# Reshaping an antibody Fv against a Verrucomicrobiales endonuclease

The target is an endonuclease from Verrucomicrobiales, possibly a single domain of it. The site centres on the end of a helix, the loop and strand that follow, and a neighbouring patch of tryptophans.

Target sequence: MLTPTDIAEYGERHVEKWLIEHGYRCYHHKQLHGSKDLEARSDENNLLIHVSASLEPRHAPDLTQTDHDSVCARAMMLGFDPWMAQVQVDRHGDLFGEIEWKKLK

Starting Fv: VH: QVQLVQSGGGVVQPRRSLRLSCAASGFTLSNSVMHWVRQAPGKGLEWVAVIAPERDYKYYADSVKGRFTVSRDNSKNTLYLQMNSLRAEDTSVYYCARARFSLFENLRPDMYFDTWGQGTLVTVSS VL: QPVLTQPPSASGSPGQRVTISCSGSSSKFGRVYINWYQQLPGTAPKLLIYSNNKRPSGVPDRFSGSKSGTSASLAISGLQSEDEAVYYCAAYVYKRQLNYVFGGGTKLTVL

In silico complex, binder last:
């Protein structure tokens, strides 16, 4: 029943929830095409996060080299740390397992 | 000088309500993850509730879920715990606490309470 | 939900070294960080150790933490009478949401 767009939106919401629960303030660029990057800011550090989501049991895909390089370049320009968050959701959009965090570069 | 000053405790009868306050100074409460922790007389510490910064995500221990509500007033830099349908087993000293995080290479967090309020006794007695 | 187990009591004489253990019931214990809190009589808890072995500013270095396998330890060297308190280990656990678990506490008596 979930569309690919639904899965991506649930994944982003779960990552935002995680970041806010861990003391970050989140901002995302709704106008970034093809990719949902989140900015997360705190008193300690700032993160640029690419969210990758899938319906369980499928693993969330890794970034292509092009997307990896794009996220890293944007993070460098902002002075942020670049990350990928990989998220699995169930058929109801609930988090399946834990969010997997991978530092880029 | 980071500080949490609590108020609002007292003696109440079962099934009544009480609201606890926790006023913060030296930091902006709405930018922090805040918790409530309680301690029954002569007993250990029990986690009660959390409110995240932005968007007010809130979670509760099973023992209080549906009866307690955590909230904050950003204009007063004050955290609240609304306790409804109080029971004898809710008798405790209630602490508010500020969470801090240490995040590591794969964003595996540690969370710890670096600042505690002085505690407020709530006694539920018939 | 993980359970953190501490001995209910410990004791030592001034100048001695004592250790307080904290053990986990879950295979995931190796993946969580252990914090320690000191609660002096009639006061709020105070952070003593975080991230297994780190001391916040103002905590004397005679307090140290370690973690190995399914067990964590708080060590207090040069024991002083003012160290008489209850010591709690604690762990942050995230599964779908925040959760924080305390051990049962160890009452340290200084003889």
């Amino acid at each position: 029943m979930l569309t690919p767009t639904d899965i991506a939106e649930y994944g982003e919401r779960h990552v935002e929830k995680w970041l806010i629960e861990h003391g970050y303030r989140c901002y995302h660029h709704k106008q970034l095409h093809g990719s949902k990057d989140l900015e997360a800011r705190s008193d300690e550090n700032n993160l640029l996060i690419h969210v990758s989501a899938s319906l369980e049991p499928r693993h969330a895909p890794d970034l292509t080299q092009t997307d990896h390089d794009s996220v890293c370049a944007r993070a460098m320009m902002l002075g942020f740390d670049p990350w990928m968050a990989q998220v699995q959701v169930d058929r109801h959009g609930d988090l399946f397992g834990e969010i997997e965090w991978k530092k880029l570069k | 000088q980071v500080q949490l000053v609590q108020s609002g405790g007292g003696v109440v009868q079962p099934r009544r309500s009480l609201r606890l306050s926790c006023a913060a100074s030296g930091f902006t409460l709405s930018n922090s993850v805040m918790h409530w922790v309680r301690q029954a007389p002569g007993k250990g510490l029990e986690w009660v509730a959390v409110i995240a910064p932005e968007r007010d995500y809130k979670y509760y221990a099973d023992s209080v879920k549906g009866r307690f509500t955590v909230s904050r007033d950003n204009s007063k830099n004050t955290l609240y715990l609304q306790m409804n349908s109080l029971r004898a087993e809710d008798t405790s000293v209630y602490y508010c606490a500020r969470a801090r995080f240490s995040l590591f290479e794969n964003l595996r967090p540690d969370m710890y309470f670096d600042t505690w309020g002085q505690g407020t006794l709530v006694t539920v007695s018939s | 939900q993980p359970v953190l187990t501490q001995p209910p009591s410990a004791s030592g004489s001034p100048g001695q070294r004592v250790t307080i253990s904290c053990s986990g019931s879950s295979s995931k214990f190796g993946r969580v960080y252990i914090n320690w809190y000191q609660q002096l009589p009639g006061t709020a808890p105070k952070l003593l150790i975080y991230s297994n072995n780190k001391r916040p500013s103002g905590v004397p270095d005679r307090f140290s933490g370690s973690k190995s396998g399914t067990s964590a330890s708080l060590a207090i060297s040069g024991l002083q009478s003012e160290d008489e308190a209850v010591y709690y280990c604690a762990a942050y656990v995230y599964k779908r949401q925040l959760n924080y678990v305390f051990g049962g506490g160890t009452k340290l008596t200084v003889l």

All structures and outcomes here are computed predictions, and none has been measured. Numbering runs sequentially along each chain, without an antibody scheme. Binder residues carry VH or VL, and unprefixed residues belong to the target. Each mutant is built on and compared with the reference, the best design so far.

## 1. VH p.Tyr57Ile + VL p.Tyr92Arg

This pair underperforms the starting Fv by a wide margin in silico. In the reference, VH Tyr57 in CDR-H2 lies against Lys17 and Ile20, while VL Tyr92 in CDR-L3 touches His22 and hydrogen-bonds to it. The mutant has no reliable pose, and the cost cannot be divided between the two tyrosines.

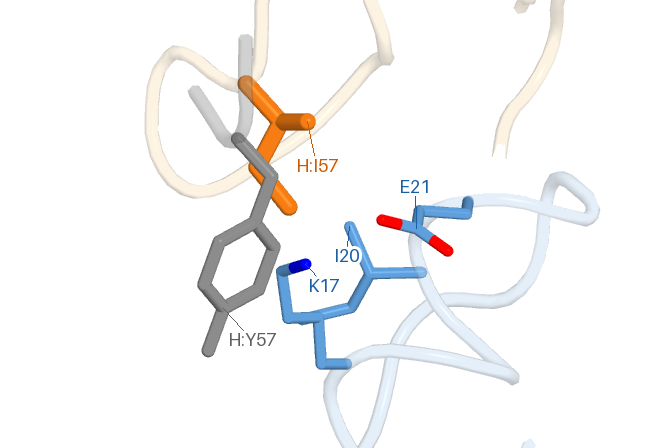
VH p.Tyr57Ile beside Lys17, Ile20 and Glu21, with the old side chain gray, the new one orange and target residues blue. Each close-up shows one of several predicted models, with close polar atoms joined by dashes; a bond that most other predictions lack is treated as absent in the text.

## 2. VL p.Tyr92Pro

The proline mutant is predicted to bind far more weakly. It cannot be placed with confidence, but proline lacks both the aromatic ring and the hydroxyl that VL Tyr92 offers His22, and it may also distort CDR-L3.

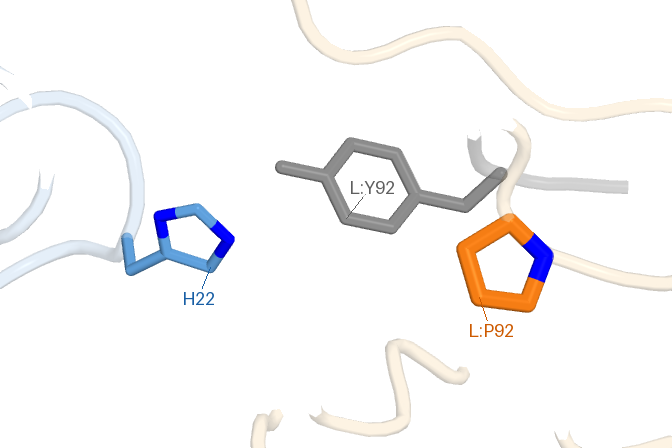
VL p.Tyr92Pro next to His22.

## 3. VH p.Leu107Gly

Glycine here outperforms the reference in silico and is carried forward. VH Leu107 in CDR-H3 rests on Trp83 and Trp101, which glycine only grazes. VH Pro109 leaves His22, but VH Glu105 gains a salt bridge to Lys103 and VL Tyr94 settles against Glu21. VH Leu103, initially on Tyr24, now lies against Trp18, Trp83 and Trp101. Removing the side chain probably lets the loop reseat, with a different leucine covering the tryptophans.

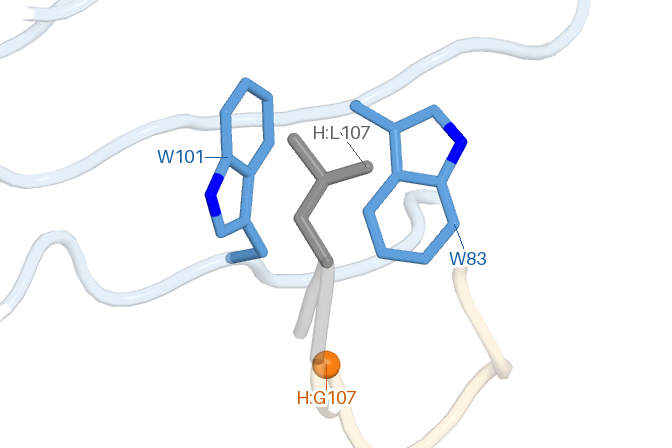
VH p.Leu107Gly near Trp83 and Trp101, with the old binder superposed on the new pose.

## 4. VH p.Tyr57Gly + VH p.Leu103Ile

Predicted binding is much weaker with these two mutations. VH Gly57 gives up the tyrosine's contacts with Lys17, Ile20 and Glu21. The β-branched VH Ile103 keeps Trp18 but trades Trp83 and Trp101 for His22 and Tyr24, and the salt bridge to Lys103 disappears. Uncovering either the helix or the tryptophans could account for the drop.

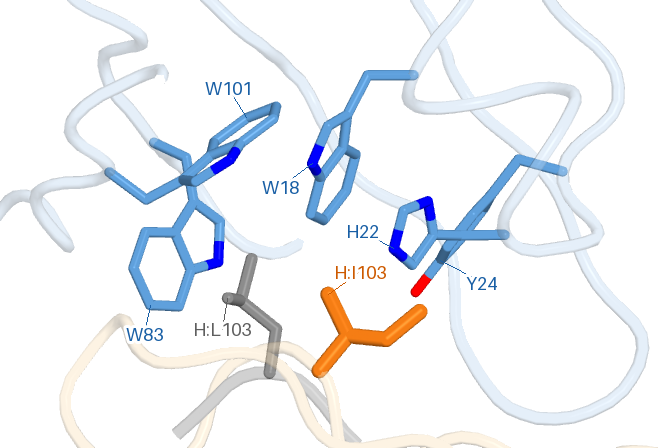
VH p.Leu103Ile among Trp18, His22, Tyr24, Trp83 and Trp101.

## 5. VH p.Arg55Asn + VH p.Tyr57Ala + VH p.Leu103Phe + VL p.Tyr94Asn

In silico, this mutant underperforms heavily. It alters the salt bridge partner of Glu16 (VH Arg55), two tyrosines on the helix and the leucine on the tryptophan patch. No trustworthy pose emerges, so what the replacements do is unknown.

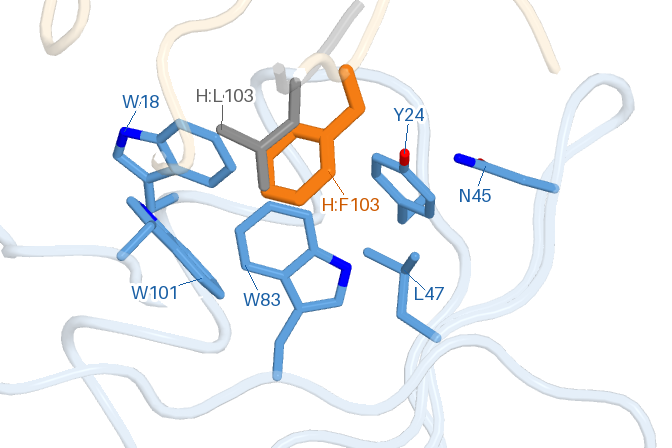
VH p.Leu103Phe with nearby residues including Trp18, Tyr24, Trp83 and Trp101.

## 6. VH p.Val33Ile + VH p.Ala52Thr + VH p.Asn106Asp + VH p.Tyr112Leu

This combination is predicted to bind more tightly and becomes the reference. VH Ile33 in CDR-H1 reaches His22, which valine only brushes, and VH Thr52 meets Glu21 where alanine meets Ile20. VH residue 106 stays marginal and VH residue 112 has no lasting contact. VL Leu98 gains His22, although VH Arg100 loses its salt bridge to Glu44 and VH Tyr59 its hydrogen bond to Lys17. A snugger fit at the helix end is plausible, but no mutation is isolated.

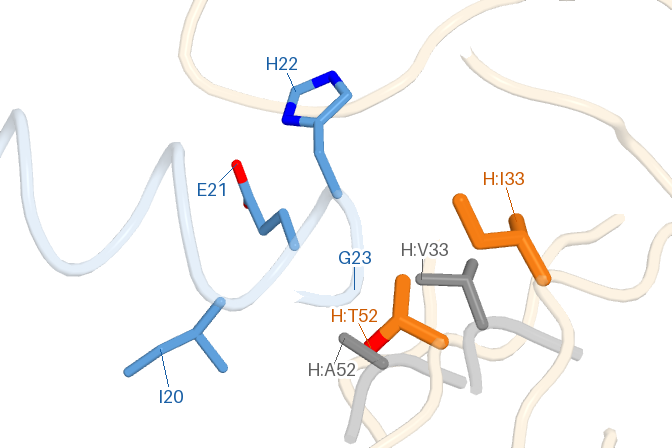
VH p.Val33Ile + VH p.Ala52Thr beside Ile20, Glu21, His22 and Gly23.

## 7. VH p.Asn31Arg + VH p.Leu103Met + VL p.Tyr94Lys + VL p.Gln97Phe

Much weaker binding is predicted for this set. VL Lys94 forms a salt bridge with Glu21 but lacks the tyrosine's contact with Trp18. VH Arg31 pairs with Asp43 while approaching the like-charged Arg25. VH Met103 keeps all three tryptophans, and VL Phe97 finds no stable partner. The new ion pairs may be too little to repay lost aromatic packing and added repulsion.

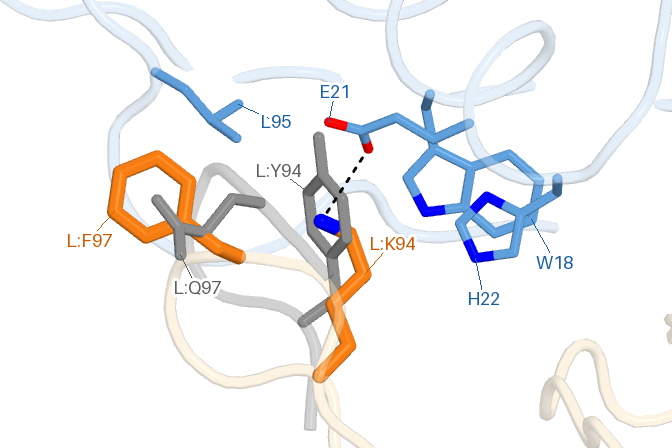
VL p.Tyr94Lys + VL p.Gln97Phe near Trp18, Glu21, His22 and Leu95.

## 8. VH p.Pro53Leu

Leucine at this CDR-H2 position underperforms in silico. Both residues lie on Gly23, and the mutant even gains contacts elsewhere, including a hydrogen bond from VH Tyr59 to Lys17. The contacts do not explain the loss.

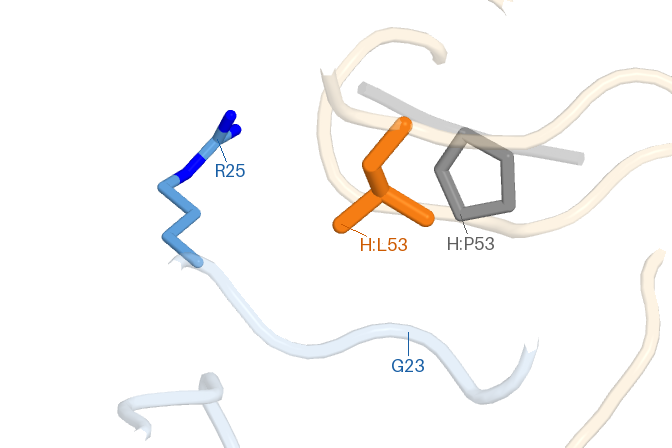
VH p.Pro53Leu beside Gly23 and Arg25.

## 9. VL p.Tyr92Phe

With phenylalanine, the Fv is predicted to bind far more weakly. Only the hydroxyl is removed, yet no dependable pose remains. This suggests that the hydrogen bond to His22 matters and that a ring alone is insufficient.

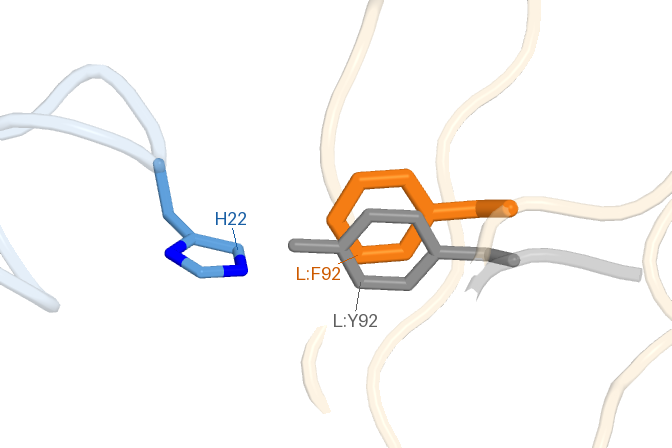
VL p.Tyr92Phe next to His22.

## 10. VL p.Gly30Ala

The alanine mutant performs about level with the reference in silico and is not kept. Neither residue at this CDR-L1 position engages the target steadily, which probably explains the tolerance for a methyl group.

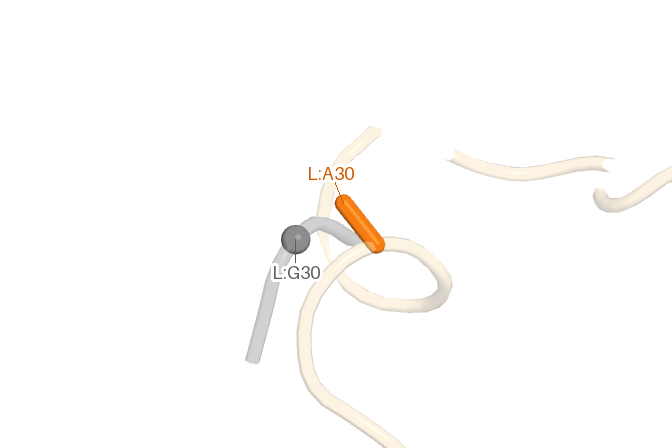
VL p.Gly30Ala, with no target residue close enough to draw.

## 11. VH p.Pro53Leu + VH p.Arg55Gly

Together these mutations outperform the reference in silico, and both are kept. VH Gly55 surrenders the arginine's salt bridge to Glu16 and its contact with Ile20, while VH Leu53 now reaches Arg25 as well as Gly23. CDR-H1 gains hydrogen bonds, from the VH Ser30 backbone to Arg25 and from VH Asn31 to Arg25 and Asp43.

The same leucine alone underperforms in mutant 8, so adding the glycine makes the difference, although it is not tested by itself. Extra flexibility, or release from Glu16, may let the heavy chain settle toward Arg25.

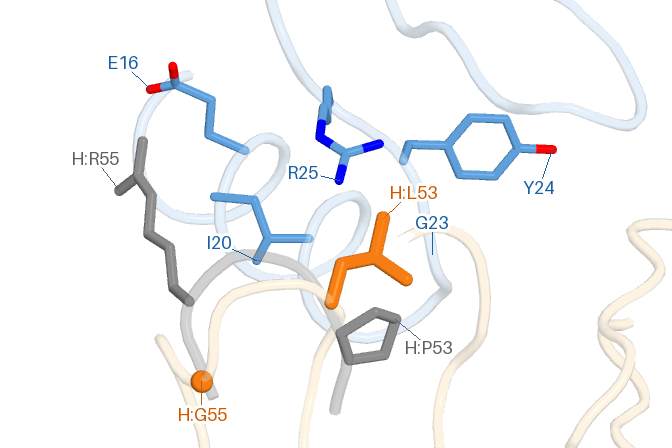
VH p.Pro53Leu + VH p.Arg55Gly with Glu16, Ile20, Gly23, Tyr24 and Arg25.

## 12. VH p.Leu53Arg + VH p.Glu105Tyr

This pair is predicted to bind more weakly. VH Arg53 hydrogen-bonds to the Gly23 backbone but puts positive charge beside Arg25, which loses its bond to VH Asn31. VH Tyr105 touches Lys103 without replacing the salt bridge. Either electrostatic change could be responsible.

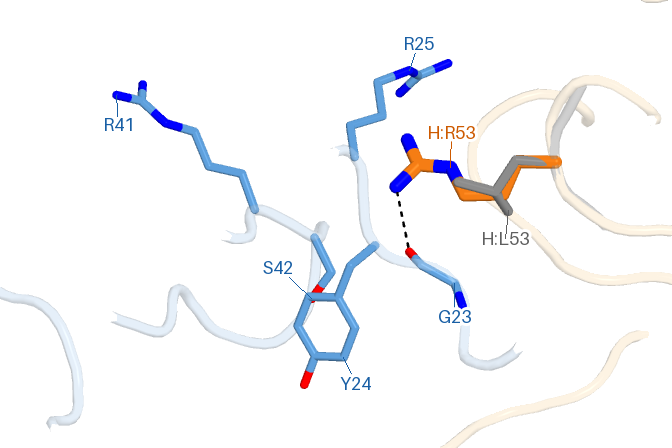
VH p.Leu53Arg near Gly23, Tyr24, Arg25, Arg41 and Ser42.

## 13. VH p.Leu53Phe + VH p.Asp56Val + VH p.Gly107Tyr + VL p.Leu98His

Here the mutant greatly underperforms in silico. All four new residues find partners: VH Phe53 spans Gly23 to Arg25, VH Val56 stays on Ile20, VH Tyr107 meets Trp83 and Trp101, and VL His98 bonds to the Glu21 backbone but leaves His22. However, VH Ser30 and VH Asn31 lose their bonds to Arg25 and Asp43, respectively. Added bulk may be displacing CDR-H1.

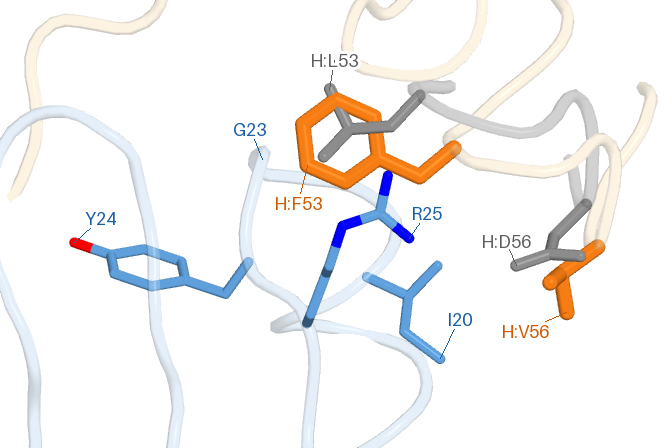
VH p.Leu53Phe + VH p.Asp56Val beside Ile20, Gly23, Tyr24 and Arg25.

## 14. VH p.Leu53Gly + VL p.Tyr92Leu

Predicted binding weakens sharply. VH Gly53 no longer holds Gly23 or Arg25, and VL Leu92 scarcely reaches His22. Arg25 also loses its links to VH Ser30 and VH Glu54, and Glu21 its hydrogen bond to VL Tyr94. Both chains appear to loosen, consistent with the other replacements of VL Tyr92.

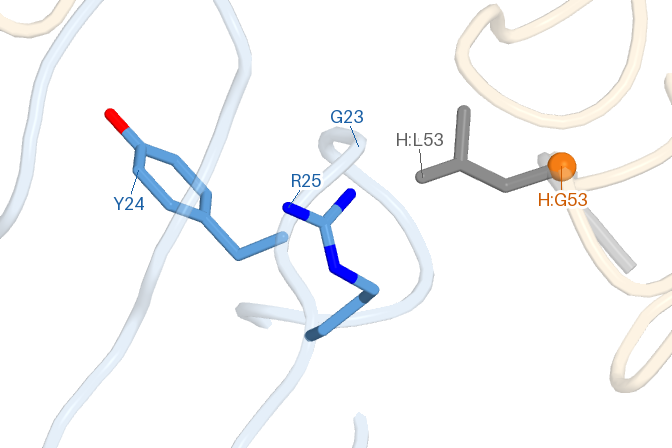
VH p.Leu53Gly beside Gly23, Tyr24 and Arg25.

## 15. VL p.Arg96Gly + VL p.Leu98Ile

Predicted binding is essentially unchanged, so the reference stays. VL Gly96 swaps the arginine's bond to the Leu95 backbone for its own backbone bond to Lys17. VL Ile98 keeps Glu21 but not His22, and VL Lys28 gains a salt bridge to Glu98. These exchanges seem to cancel.

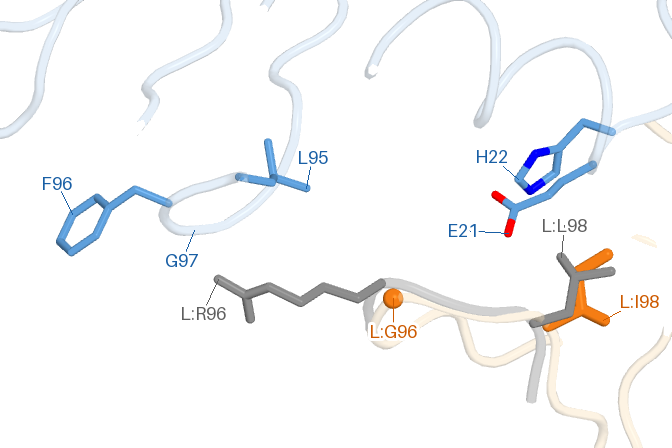
VL p.Arg96Gly + VL p.Leu98Ile near Glu21, His22, Leu95, Phe96 and Gly97.

## 16. VH p.Ser30Arg + VH p.Leu103Gly + VH p.Met111Glu + VL p.Tyr94Asp

This mutant underperforms the reference in silico. VH Gly103 vacates the three tryptophans, but VH Phe104 moves onto them, perhaps softening the loss. VL Asp94 hydrogen-bonds to Trp18 while abandoning Glu21 and His22. VH Arg30 keeps the backbone bond to Arg25, and VH Glu111 makes no persistent contact.

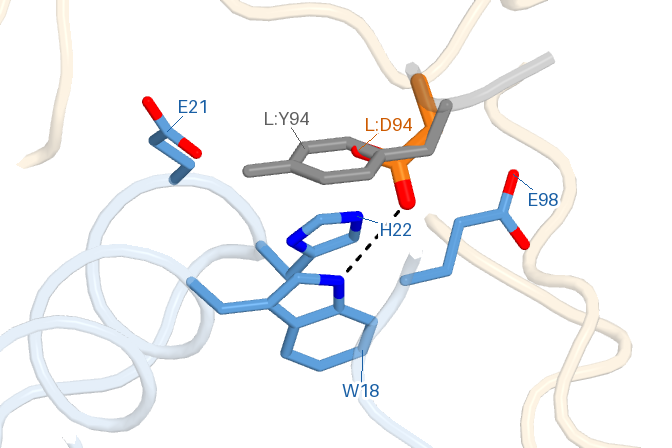
VL p.Tyr94Asp with Trp18, Glu21, His22 and Glu98.

## The final design and what the target favors

Mutant 11 is the best overall and is predicted to bind far more tightly than the starting Fv. Its mutations are all in VH: p.Val33Ile + p.Ala52Thr + p.Pro53Leu + p.Arg55Gly + p.Asn106Asp + p.Leu107Gly + p.Tyr112Leu.

Final Fv: VH: QVQLVQSGGGVVQPRRSLRLSCAASGFTLSNSIMHWVRQAPGKGLEWVAVITLEGDYKYYADSVKGRFTVSRDNSKNTLYLQMNSLRAEDTSVYYCARARFSLFEDGRPDMLFDTWGQGTLVTVSS VL: QPVLTQPPSASGSPGQRVTISCSGSSSKFGRVYINWYQQLPGTAPKLLIYSNNKRPSGVPDRFSGSKSGTSASLAISGLQSEDEAVYYCAAYVYKRQLNYVFGGGTKLTVL

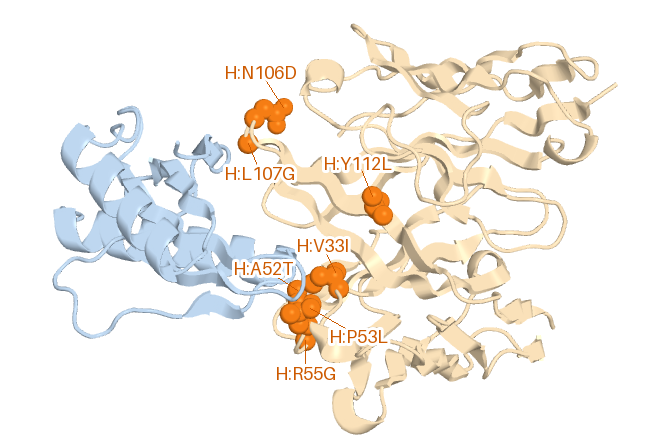
The final complex, with the target pale blue, the binder pale orange and side chains that differ from the start as orange spheres.

Along the helix, the predictions favor tyrosines. The clearest case is VL Tyr92, whose hydroxyl appears necessary at His22. VH Tyr57 and VL Tyr94 cover the face from Lys17 to His22, and every mutant lacking either underperforms, though always with other mutations present. On Trp18, Trp83 and Trp101, the favored arrangement is a hydrophobic VH Leu103 with glycine at VH 107 and an acidic VH Glu105 facing Lys103.

Around Gly23 and Arg25, the predictions favor medium aliphatic side chains at VH 33 and VH 53, the latter paired with VH Gly55. Arg25 is best met by acidic or neutral polar groups, here VH Glu54, VH Asn31 and the VH Ser30 backbone. The predictions argue against placing positive charge near Arg25, adding several bulky rings at once, or trading the helix-facing tyrosines for small or charged residues.